# Substitutions in an antibody Fv modelled against ParE

The target is the bacterial plasmid stabilization protein ParE.

Target sequence: MAYSIEYTDSAIEDIAYFTKYERGLIVTAIETQLTHEPLREVRNRKPMEPNALARWEVRVGKYRIFYDVEVSDRVVLVKAVGWKEHHRLYIRGKEYIL

Starting Fv, numbered sequentially along each chain: VH: EVQLVESGGGLVQPGGSLRLSCAASGFTISGNIMSWVRQAPGKGLEWVSVIYSDGSTYYADSVKGRFTISRHNSKNTLYLQMNSLRAEDTAVYYCARTNSLKTVWGQGTTVTVSS VL: DIVMTQSPSFLSASVGDRVTITCRASQGIRILLAWYQQKPGKAPKLLIYAADLLESGVPSRFSGSGSGTEFTLTISSLQPEDFATYYCQQKYSSSPTTFGQGTKLEIK

Backbone model:
């Protein structure tokens, strides 16, 4: 059973900040990595400590995708999308402190 | 392989009733926003009805009071009960998963309302 | 309801032409717009989603652009198989999700 991928309004704005090329990479990675087994911890997909963004992250190169999972409805909710540069997280060009 | 397969279309007289079914596979309809979209011969695509994951339902004004969208979660099946059918309801009816960035479409089932 | 206004309604063009179809939303829909191709007797086929992302298996001559209220679909060099009807769909709201009235692309 595949998970459906949903996006918050904020996550759509985060994605819209990237170039067309970057958006293609990010959306493709979301679909390929989160449609099946979004709760399976692997090298690039891990639960997060409590924070205001999301319960899970998946890493795609420099990009960071923050999501929650509704298991009973089989829905992945993408909450935020950013990138890391020099160990700092940026969302829409502003540093975000977890 | 996410799929939607409609059935139940046919020829019916004005004032008659028909129930369309849409079998989903590869995903769970209960967590999704499921819609019916129709297309009359030679015309564009027209939204008909939607059911949200929480069970709330909405209808186009042209079908409100005559059509009922429903689902059976354990059968993974979406339904459209169509009552008091009119000639203008003649169309191909598509089942669709309309949440997310991409809509998933069925192949459609044809409803013809004619004397 | 979010009204999607598509133009032109009819377009006559030759193989090799560059073709542009526009879609305007009655309110901001961010990037939540899809473009479809439909041939007679077939279900709509997704071409572009999220305003400008190309669906897998769709030829690169198709491209989308826009955000907010104004969107375009471009076919850079028209091929014989591209003669069809094209629709835009807003995915900002699901109650209802609404479509442009279509553009029929005919061979000149």
């Amino acid at each position: 059973m595949a998970y459906s991928i949903e996006y918050t309004d904020s996550a759509i704005e985060d994605i819209a900040y990237f170039t067309k090329y970057e958006r293609g990479l990010i959306v493709t990675a979301i679909e390929t990595q989160l449609t099946h087994e979004p709760l399976r911890e692997v090298r690039n997909r891990k639960p997060m400590e409590p924070n205001a963004l999301a319960r899970w992250e998946v890493r795609v190169g420099k990009y960071r995708i923050f999501y929650d999972v509704e298991v009973s409805d089989r829905v992945v909710l993408v909450k935020a999308v950013g990138w890391k540069e020099h160990h700092r997280l940026y969302i829409r060009g502003k540093e975000y402190i977890l | 392989e996410v799929q939607l397969v409609e059935s139940g279309g046919g020829l019916v007289q004005p004032g008659g009733s028909l129930r369309l079914s849409c079998a989903a596979s590869g995903f769970t309809i209960s967590g999704n926003i499921m819609s019916w979209v129709r297309q009359a011969p030679g015309k564009g695509l027209e939204w008909v009805s939607v059911i949200y994951s929480d069970g709330s339902t909405y209808y186009a004004d042209s079908v409100k009071g005559r059509f009922t969208i429903s689902r059976h979660n354990s059968k993974n099946t979406l339904y459209l009960q169509m009552n008091s059918l009119r000639a203008e309801d003649t169309a191909v009816y598509y089942c669709a998963r309309t949440n997310s960035l991409k809509t998933v479409w069925g192949q459609g089932t044809t409803v013809t309302v004619s004397s | 309801d979010i009204v999607m206004t598509q133009s032109p309604s009819f377009l006559s063009a030759s193989v090799g032409d560059r073709v542009t179809i526009t879609c305007r939303a009655s309110q901001g829909i961010r990037i939540l717009l899809a473009w479809y191709q439909q041939k007679p007797g077939k279900a709509p086929k997704l071409l572009i989603y999220a305003a400008d992302l190309l669906e897998s298996g769709v030829p690169s001559r198709f491209s989308g652009s826009g955000s907010g209220t104004e969107f375009t679909l471009t076919i850079s060099s028209l091929q014989p198989e591209d003669f069809a009807t094209y629709y835009c769909q807003q995915k900002y709201s699901s109650s209802p999700t609404t479509f442009g009235q279509g553009t029929k692309l005919e061979i000149k």

All structures and changes in binding are computational predictions, not laboratory measurements.

## Light Y49→R

The light Y49→R variant is predicted to bind the target far worse than the starting sequence. This framework tyrosine rests against target V27, whereas arginine gives up that contact and forms a salt bridge with target E31. The ion pair appears to be poor compensation for an aromatic ring covering a hydrophobic spot on the helix.

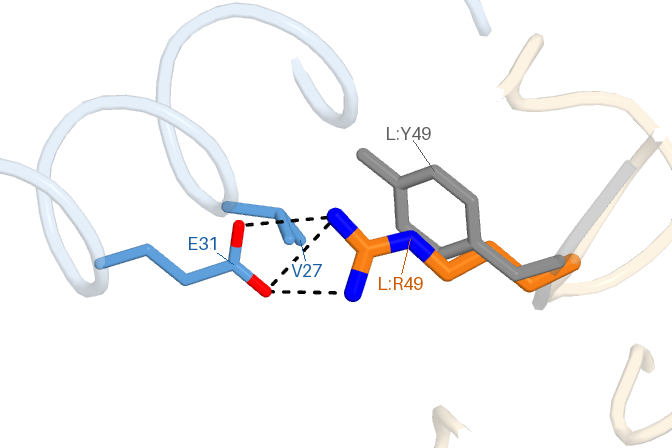
Light Y49→R near target V27 and E31, with the old side chain in gray, the new one in orange and target residues in blue. In every panel, a dashed line is a polar contact in that particular model; some don't hold up in repeat predictions, and the text doesn't count them.

## Heavy T98→E

Carrying heavy T98→E, the Fv outperforms the starting sequence in predicted binding. The threonine in CDR-H3 has no stable contact, and glutamate only grazes target E6. Its neighbors change more: heavy N99 gains a hydrogen bond to the backbone of target I5, and heavy S100 settles against target Y7 and I12, although light L53 loses target V27. The benefit is therefore probably indirect, through the seating of the loop. This variant becomes the parent sequence.

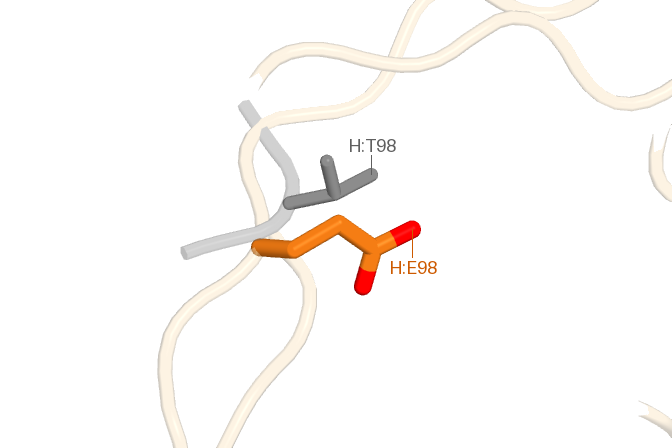
Heavy T98→E, with no target residue close enough to be drawn.

## Heavy F27→H and light L53→F

After heavy F27→H and light L53→F, the Fv is expected to hold the target far more loosely than the parent sequence does. In the parent, heavy F27 only brushes target M1, A2 and S4, while light L53 lies against target R23 and G24. The variant cannot be placed reliably on the target. A phenyl ring may crowd the helix, but the two effects cannot be separated.

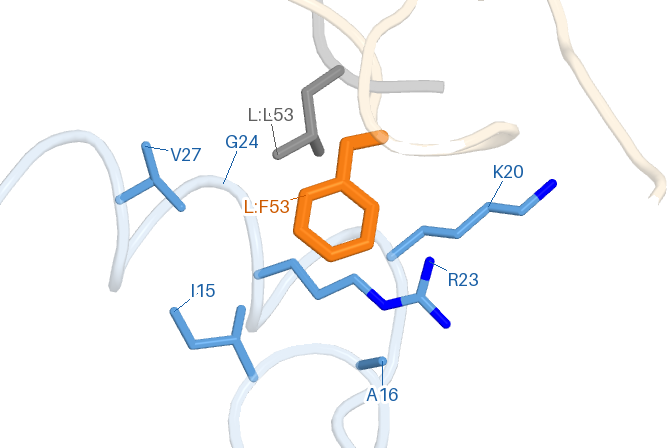
Light L53→F beside target I15, A16, K20, R23, G24 and V27.

## Heavy G31→S, N32→Q and S100→G

The variant combining heavy G31→S, N32→Q and S100→G is predicted to bind far worse, and its position on the target is uncertain. In the parent sequence, heavy G31 lies at the edge of target D73 and V75, and heavy N32 hydrogen-bonds to target S4. Heavy S100 bonds to target E6 and contacts target Y7 and I12. Removing the serine hydroxyl and lengthening the amide could each disturb these short-range interactions.

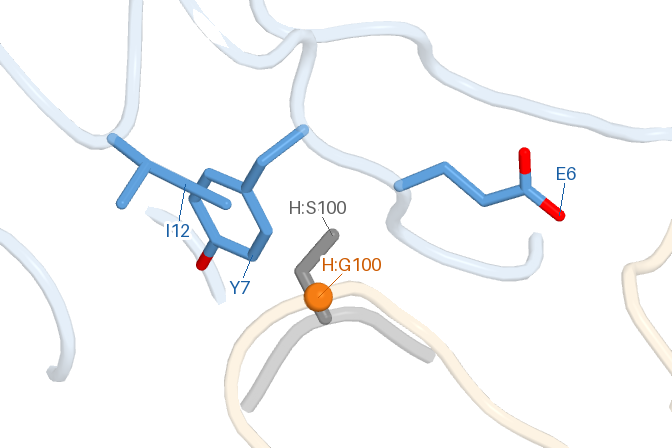
Heavy S100→G beside target E6, Y7 and I12.

## Heavy G26→Y and S100→T

With heavy G26→Y and S100→T, the Fv surpasses the parent sequence in modelled binding. Heavy position 26, in CDR-H1, moves from a marginal contact with target M1 and A2 to a backbone-to-backbone hydrogen bond with A2. Heavy T100 retains the serine's interactions and adds a hydrogen bond to the backbone of target Y7. Threonine keeps the hydroxyl, and its methyl group may steady the loop.

Nearby, heavy N99 shifts from the backbone of target I5 to target E6, heavy L101 loses target I12, and light L53 regains target V27. Neither substitution can be credited alone, and both enter the parent sequence.

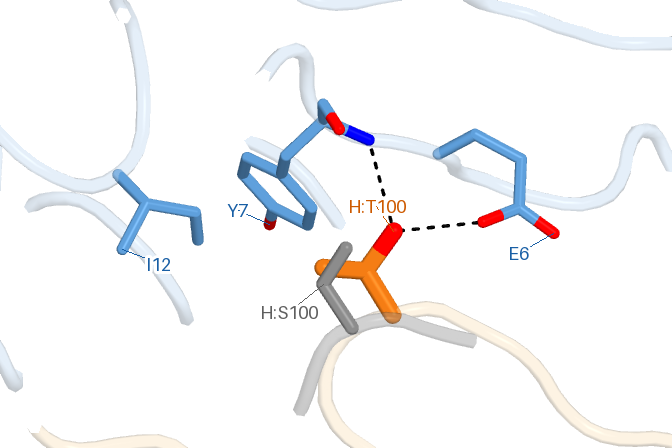
Heavy S100→T beside target E6, Y7 and I12.

## Heavy N32→Y and L101→F

After heavy N32→Y and L101→F, the predicted hold on the target is far looser. Heavy Y32 still reaches target S4, lying against it and bonding to its backbone. Heavy F101 keeps the leucine's contact with target Y7 but trades target V27 for I15. Heavy Y26, S30 and N99 also lose interactions with target A2, D73 and E6, respectively, suggesting that one or both rings displace the heavy-chain loops.

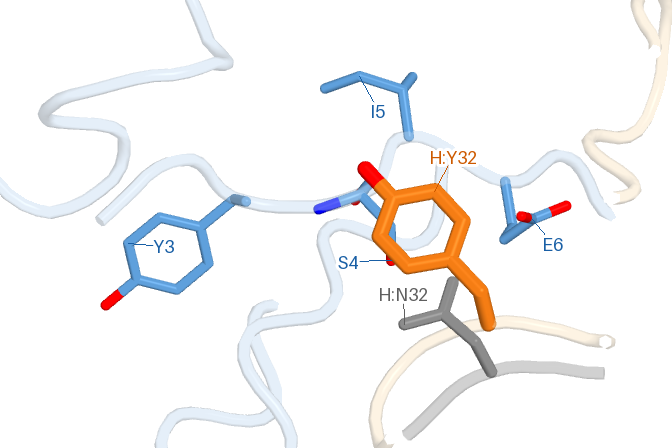
Heavy N32→Y beside target Y3, S4, I5 and E6.

## Heavy Y26→W

The heavy Y26→W variant is predicted to bind about as well as the parent sequence. Both residues make the same main-chain hydrogen bond with target A2, which probably explains why the larger ring matters little. Tyrosine is retained.

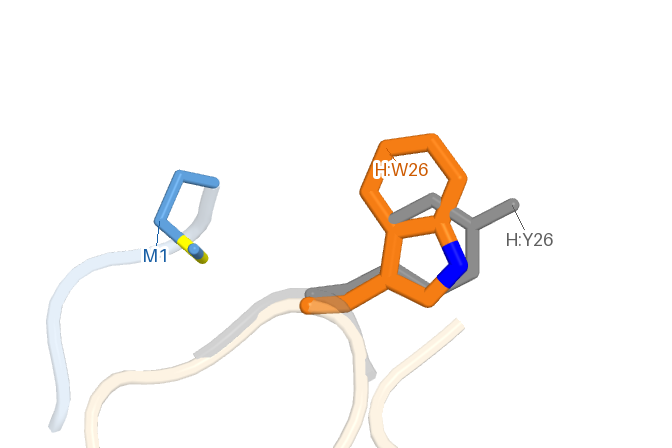
Heavy Y26→W beside target M1.

## Heavy T100→F and light L53→E

The Fv carrying heavy T100→F and light L53→E falls far short of the parent sequence in predicted binding, and no dependable binding mode emerges. Phenylalanine removes the hydroxyl from a residue that hydrogen-bonds to target E6 and Y7, and adds bulk beside target I12. Glutamate places a charge where leucine covers target R23, G24 and V27. Either could be costly.

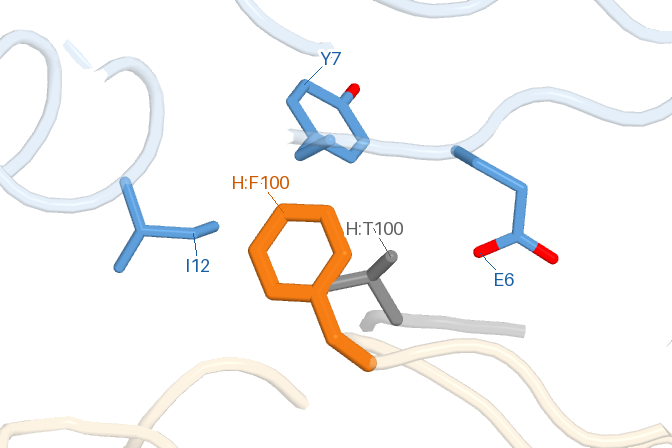
Heavy T100→F beside target E6, Y7 and I12, with the variant laid onto the earlier design's pose.

## Heavy S30→T

After heavy S30→T, the Fv is expected to hold the target about as tightly as before. Serine hydrogen-bonds to target D73, whereas threonine only skims it. This bond to a target loop thus seems to contribute little, and the parent sequence keeps serine.

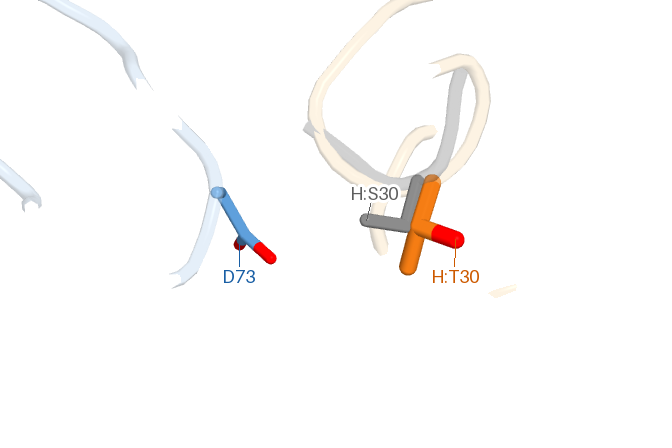
Heavy S30→T beside target D73.

## Light L53→E

The variant with light L53→E alone is predicted to bind worse. Glutamate contacts target K20 and R23, forms a salt bridge with R23 and bonds to the backbone of target G24, but loses the leucine's contact with target V27. As at light Y49, new polar interactions apparently fail to replace nonpolar cover of that valine. The decline is smaller than with heavy T100→F included, implying that the phenylalanine carries its own cost.

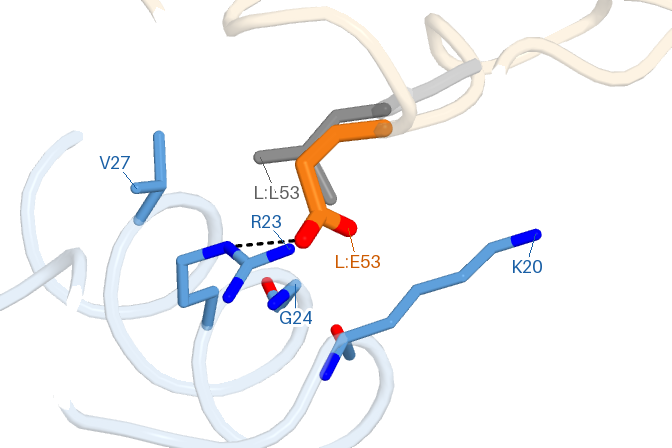
Light L53→E beside target K20, R23, G24 and V27.

## Heavy F27→A, heavy N99→T and light Y92→K

With heavy F27→A, heavy N99→T and light Y92→K, the Fv exceeds the parent sequence in computed binding. Heavy A27 remains at the fringe of target M1 and A2. Heavy T99 still lies against target E6 but lacks the asparagine's hydrogen bond. Light position 92, in CDR-L3, has no lasting contact before or after. These contacts do not explain the gain, and all three substitutions are carried forward together.

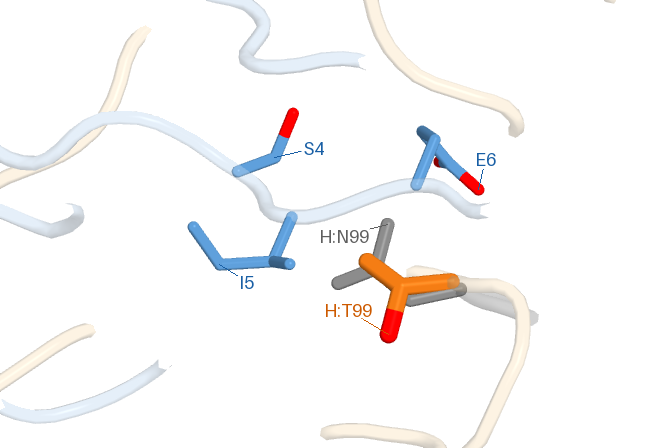
Heavy N99→T beside target S4, I5 and E6.

## Heavy G31→I and light L32→H

After heavy G31→I and light L32→H, the Fv is predicted to grip the target far more loosely, with no reliable placement. Isoleucine adds a branched side chain where glycine sits near target D73 and V75. Histidine puts a polar ring where leucine, in CDR-L1, meets target I12. Crowding at the first site and poorer hydrophobic packing at the second are both plausible.

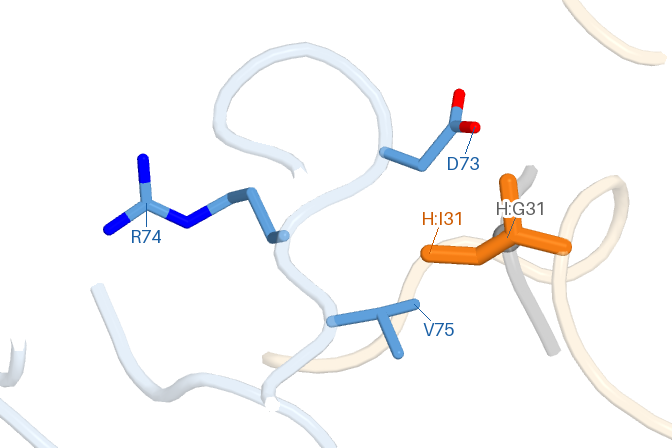
Heavy G31→I beside target D73, R74 and V75.

## Heavy G31→T and L101→I

The variant with heavy G31→T and L101→I is also predicted to bind far worse. Heavy T31 presses against target D73 and bonds to its backbone, but heavy T28 loses its own bond to that backbone and its contact with target M1. Heavy Y26 releases target A2. Heavy I101 keeps target Y7 but not V27. Both a displaced CDR-H1 and the altered branching at heavy position 101 may contribute.

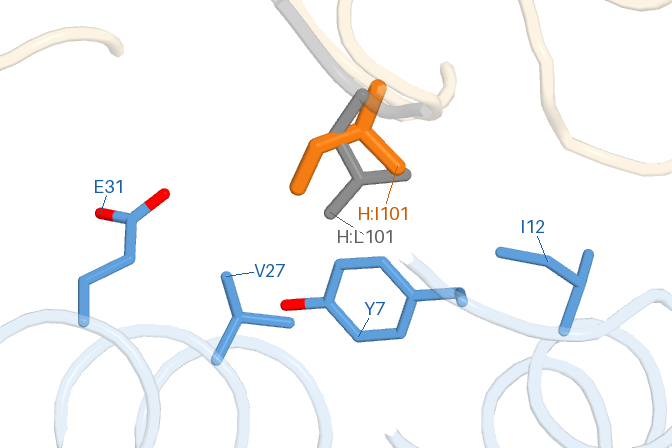
Heavy L101→I beside target Y7, I12, V27 and E31.

## Heavy Y26→F, heavy L101→V and light D52→Q

Carrying heavy Y26→F, heavy L101→V and light D52→Q, the Fv greatly underperforms the parent sequence in modelled binding, and its pose is unresolved. Phenylalanine could in principle keep the backbone bond to target A2, as tryptophan does. The likelier liabilities are valine, which may be too short to span target Y7 and V27, and glutamine, which removes the charge that light D52 pairs with target R23 beside K20.

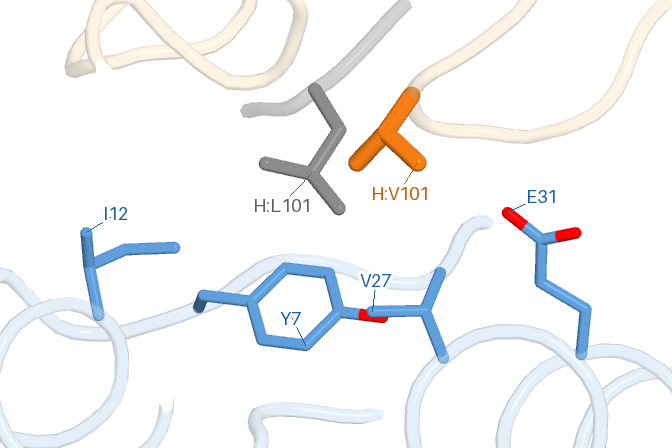
Heavy L101→V beside target Y7, I12, V27 and E31.

## Heavy L101→V and K102→Y

After heavy L101→V and K102→Y, the expected hold is far weaker, and the complex again cannot be modelled with confidence. The pair shortens the side chain that meets target Y7 and V27 and removes the lysine that forms a salt bridge with target E31. These adjacent CDR-H3 residues may anchor the loop on the helix, although their separate contributions are unknown.

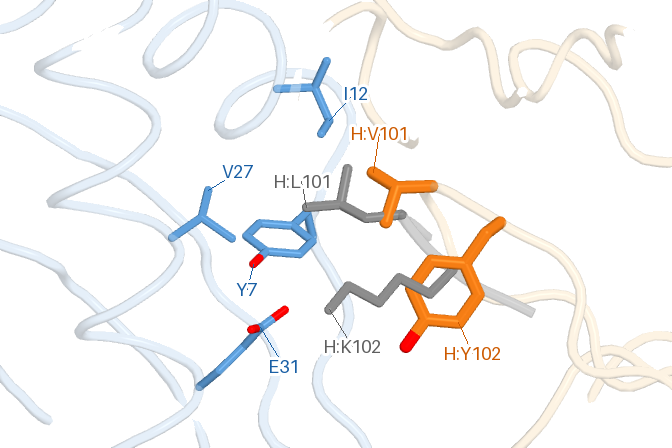
Heavy L101→V and K102→Y beside target Y7, I12, V27 and E31.

## Heavy A27→K, heavy R97→F and light I31→V

The variant with heavy A27→K, heavy R97→F and light I31→V is predicted to bind worse. Heavy K27 extends along target A2, Y3 and S4, and heavy F97 meets target S4, both replacing marginal contacts. Heavy T28 also gains target R74. However, light V31 loses the isoleucine's faint contacts with target I12, I15, A16 and R23, heavy T99 leaves target E6, and light L53 leaves target G24. Added packing near the target's N terminus seems not to offset these more central losses.

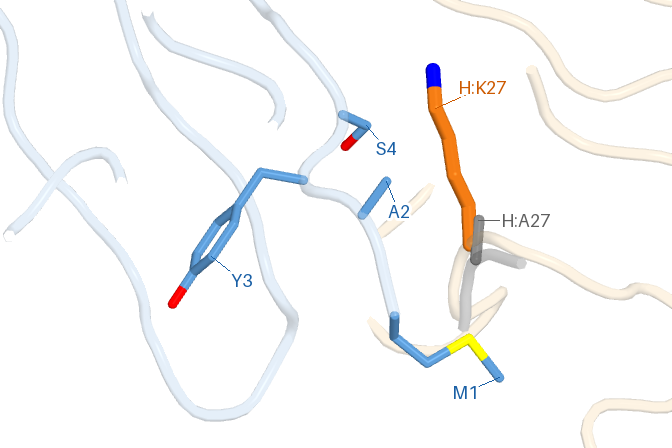
Heavy A27→K beside target M1, A2, Y3 and S4.

## Heavy G31→K and R97→L

With heavy G31→K and R97→L, the Fv falls far behind the parent sequence in predicted binding. Lysine lies against target D73 and forms a salt bridge with it, while leucine loses the arginine's slight contact with target S4. As in the variant containing heavy T31, heavy Y26 releases target A2 and heavy T28 releases target M1 and D73. The recurrence suggests that a side chain at heavy position 31 displaces CDR-H1, though no variant tests this alone.

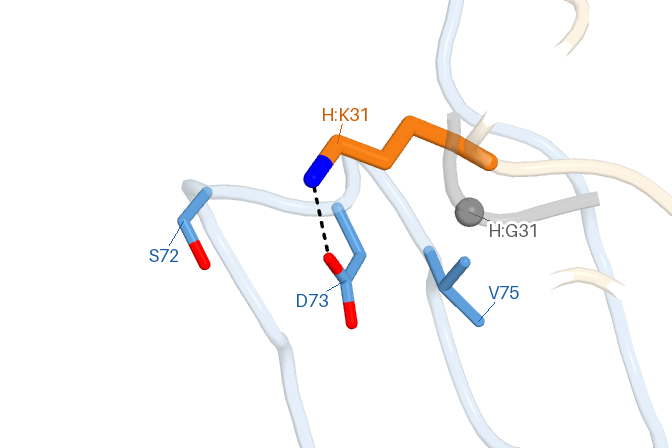
Heavy G31→K beside target S72, D73 and V75.

## The final design and what ParE favors

The best design carries heavy G26→Y, F27→A, T98→E, N99→T and S100→T, together with light Y92→K. It is predicted to bind far better than the starting Fv, with a confidently modelled interface.

Final sequence: VH: EVQLVESGGGLVQPGGSLRLSCAASYATISGNIMSWVRQAPGKGLEWVSVIYSDGSTYYADSVKGRFTISRHNSKNTLYLQMNSLRAEDTAVYYCARETTLKTVWGQGTTVTVSS VL: DIVMTQSPSFLSASVGDRVTITCRASQGIRILLAWYQQKPGKAPKLLIYAADLLESGVPSRFSGSGSGTEFTLTISSLQPEDFATYYCQQKKSSSPTTFGQGTKLEIK

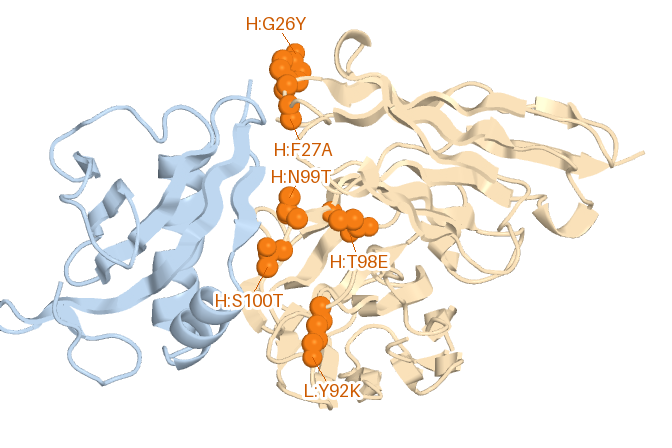
The final complex, with the target in pale blue, the binder in pale orange and side chains that differ from the start as orange spheres.

Along the target's N-terminal strand, the predictions favor compact polar residues: heavy N32 at target S4, heavy T99 at target E6, and heavy T100 at target E6, Y7 and I12. Heavy E98 appears to support this arrangement indirectly. In CDR-H1, heavy Y26 binds the backbone of target A2, with tryptophan serving equally well, and heavy T28 contacts target M1 and D73. Heavy S30 tolerates threonine, whereas glycine remains the safest choice at heavy position 31.

On the helices, the predictions favor hydrophobic cover, with heavy L101, light Y49 and light L53 around target V27 and light L32 on target I12. Charged partners flank this patch, heavy K102 pairing with target E31 and light D52 with target R23.

The clearest change to avoid is trading a contact with target V27 for a salt bridge. Variants that reshape heavy L101, add bulk at heavy positions 31, 32 or 100, or remove the flanking charges are also disfavored in the predictions, although that evidence comes from combined substitutions.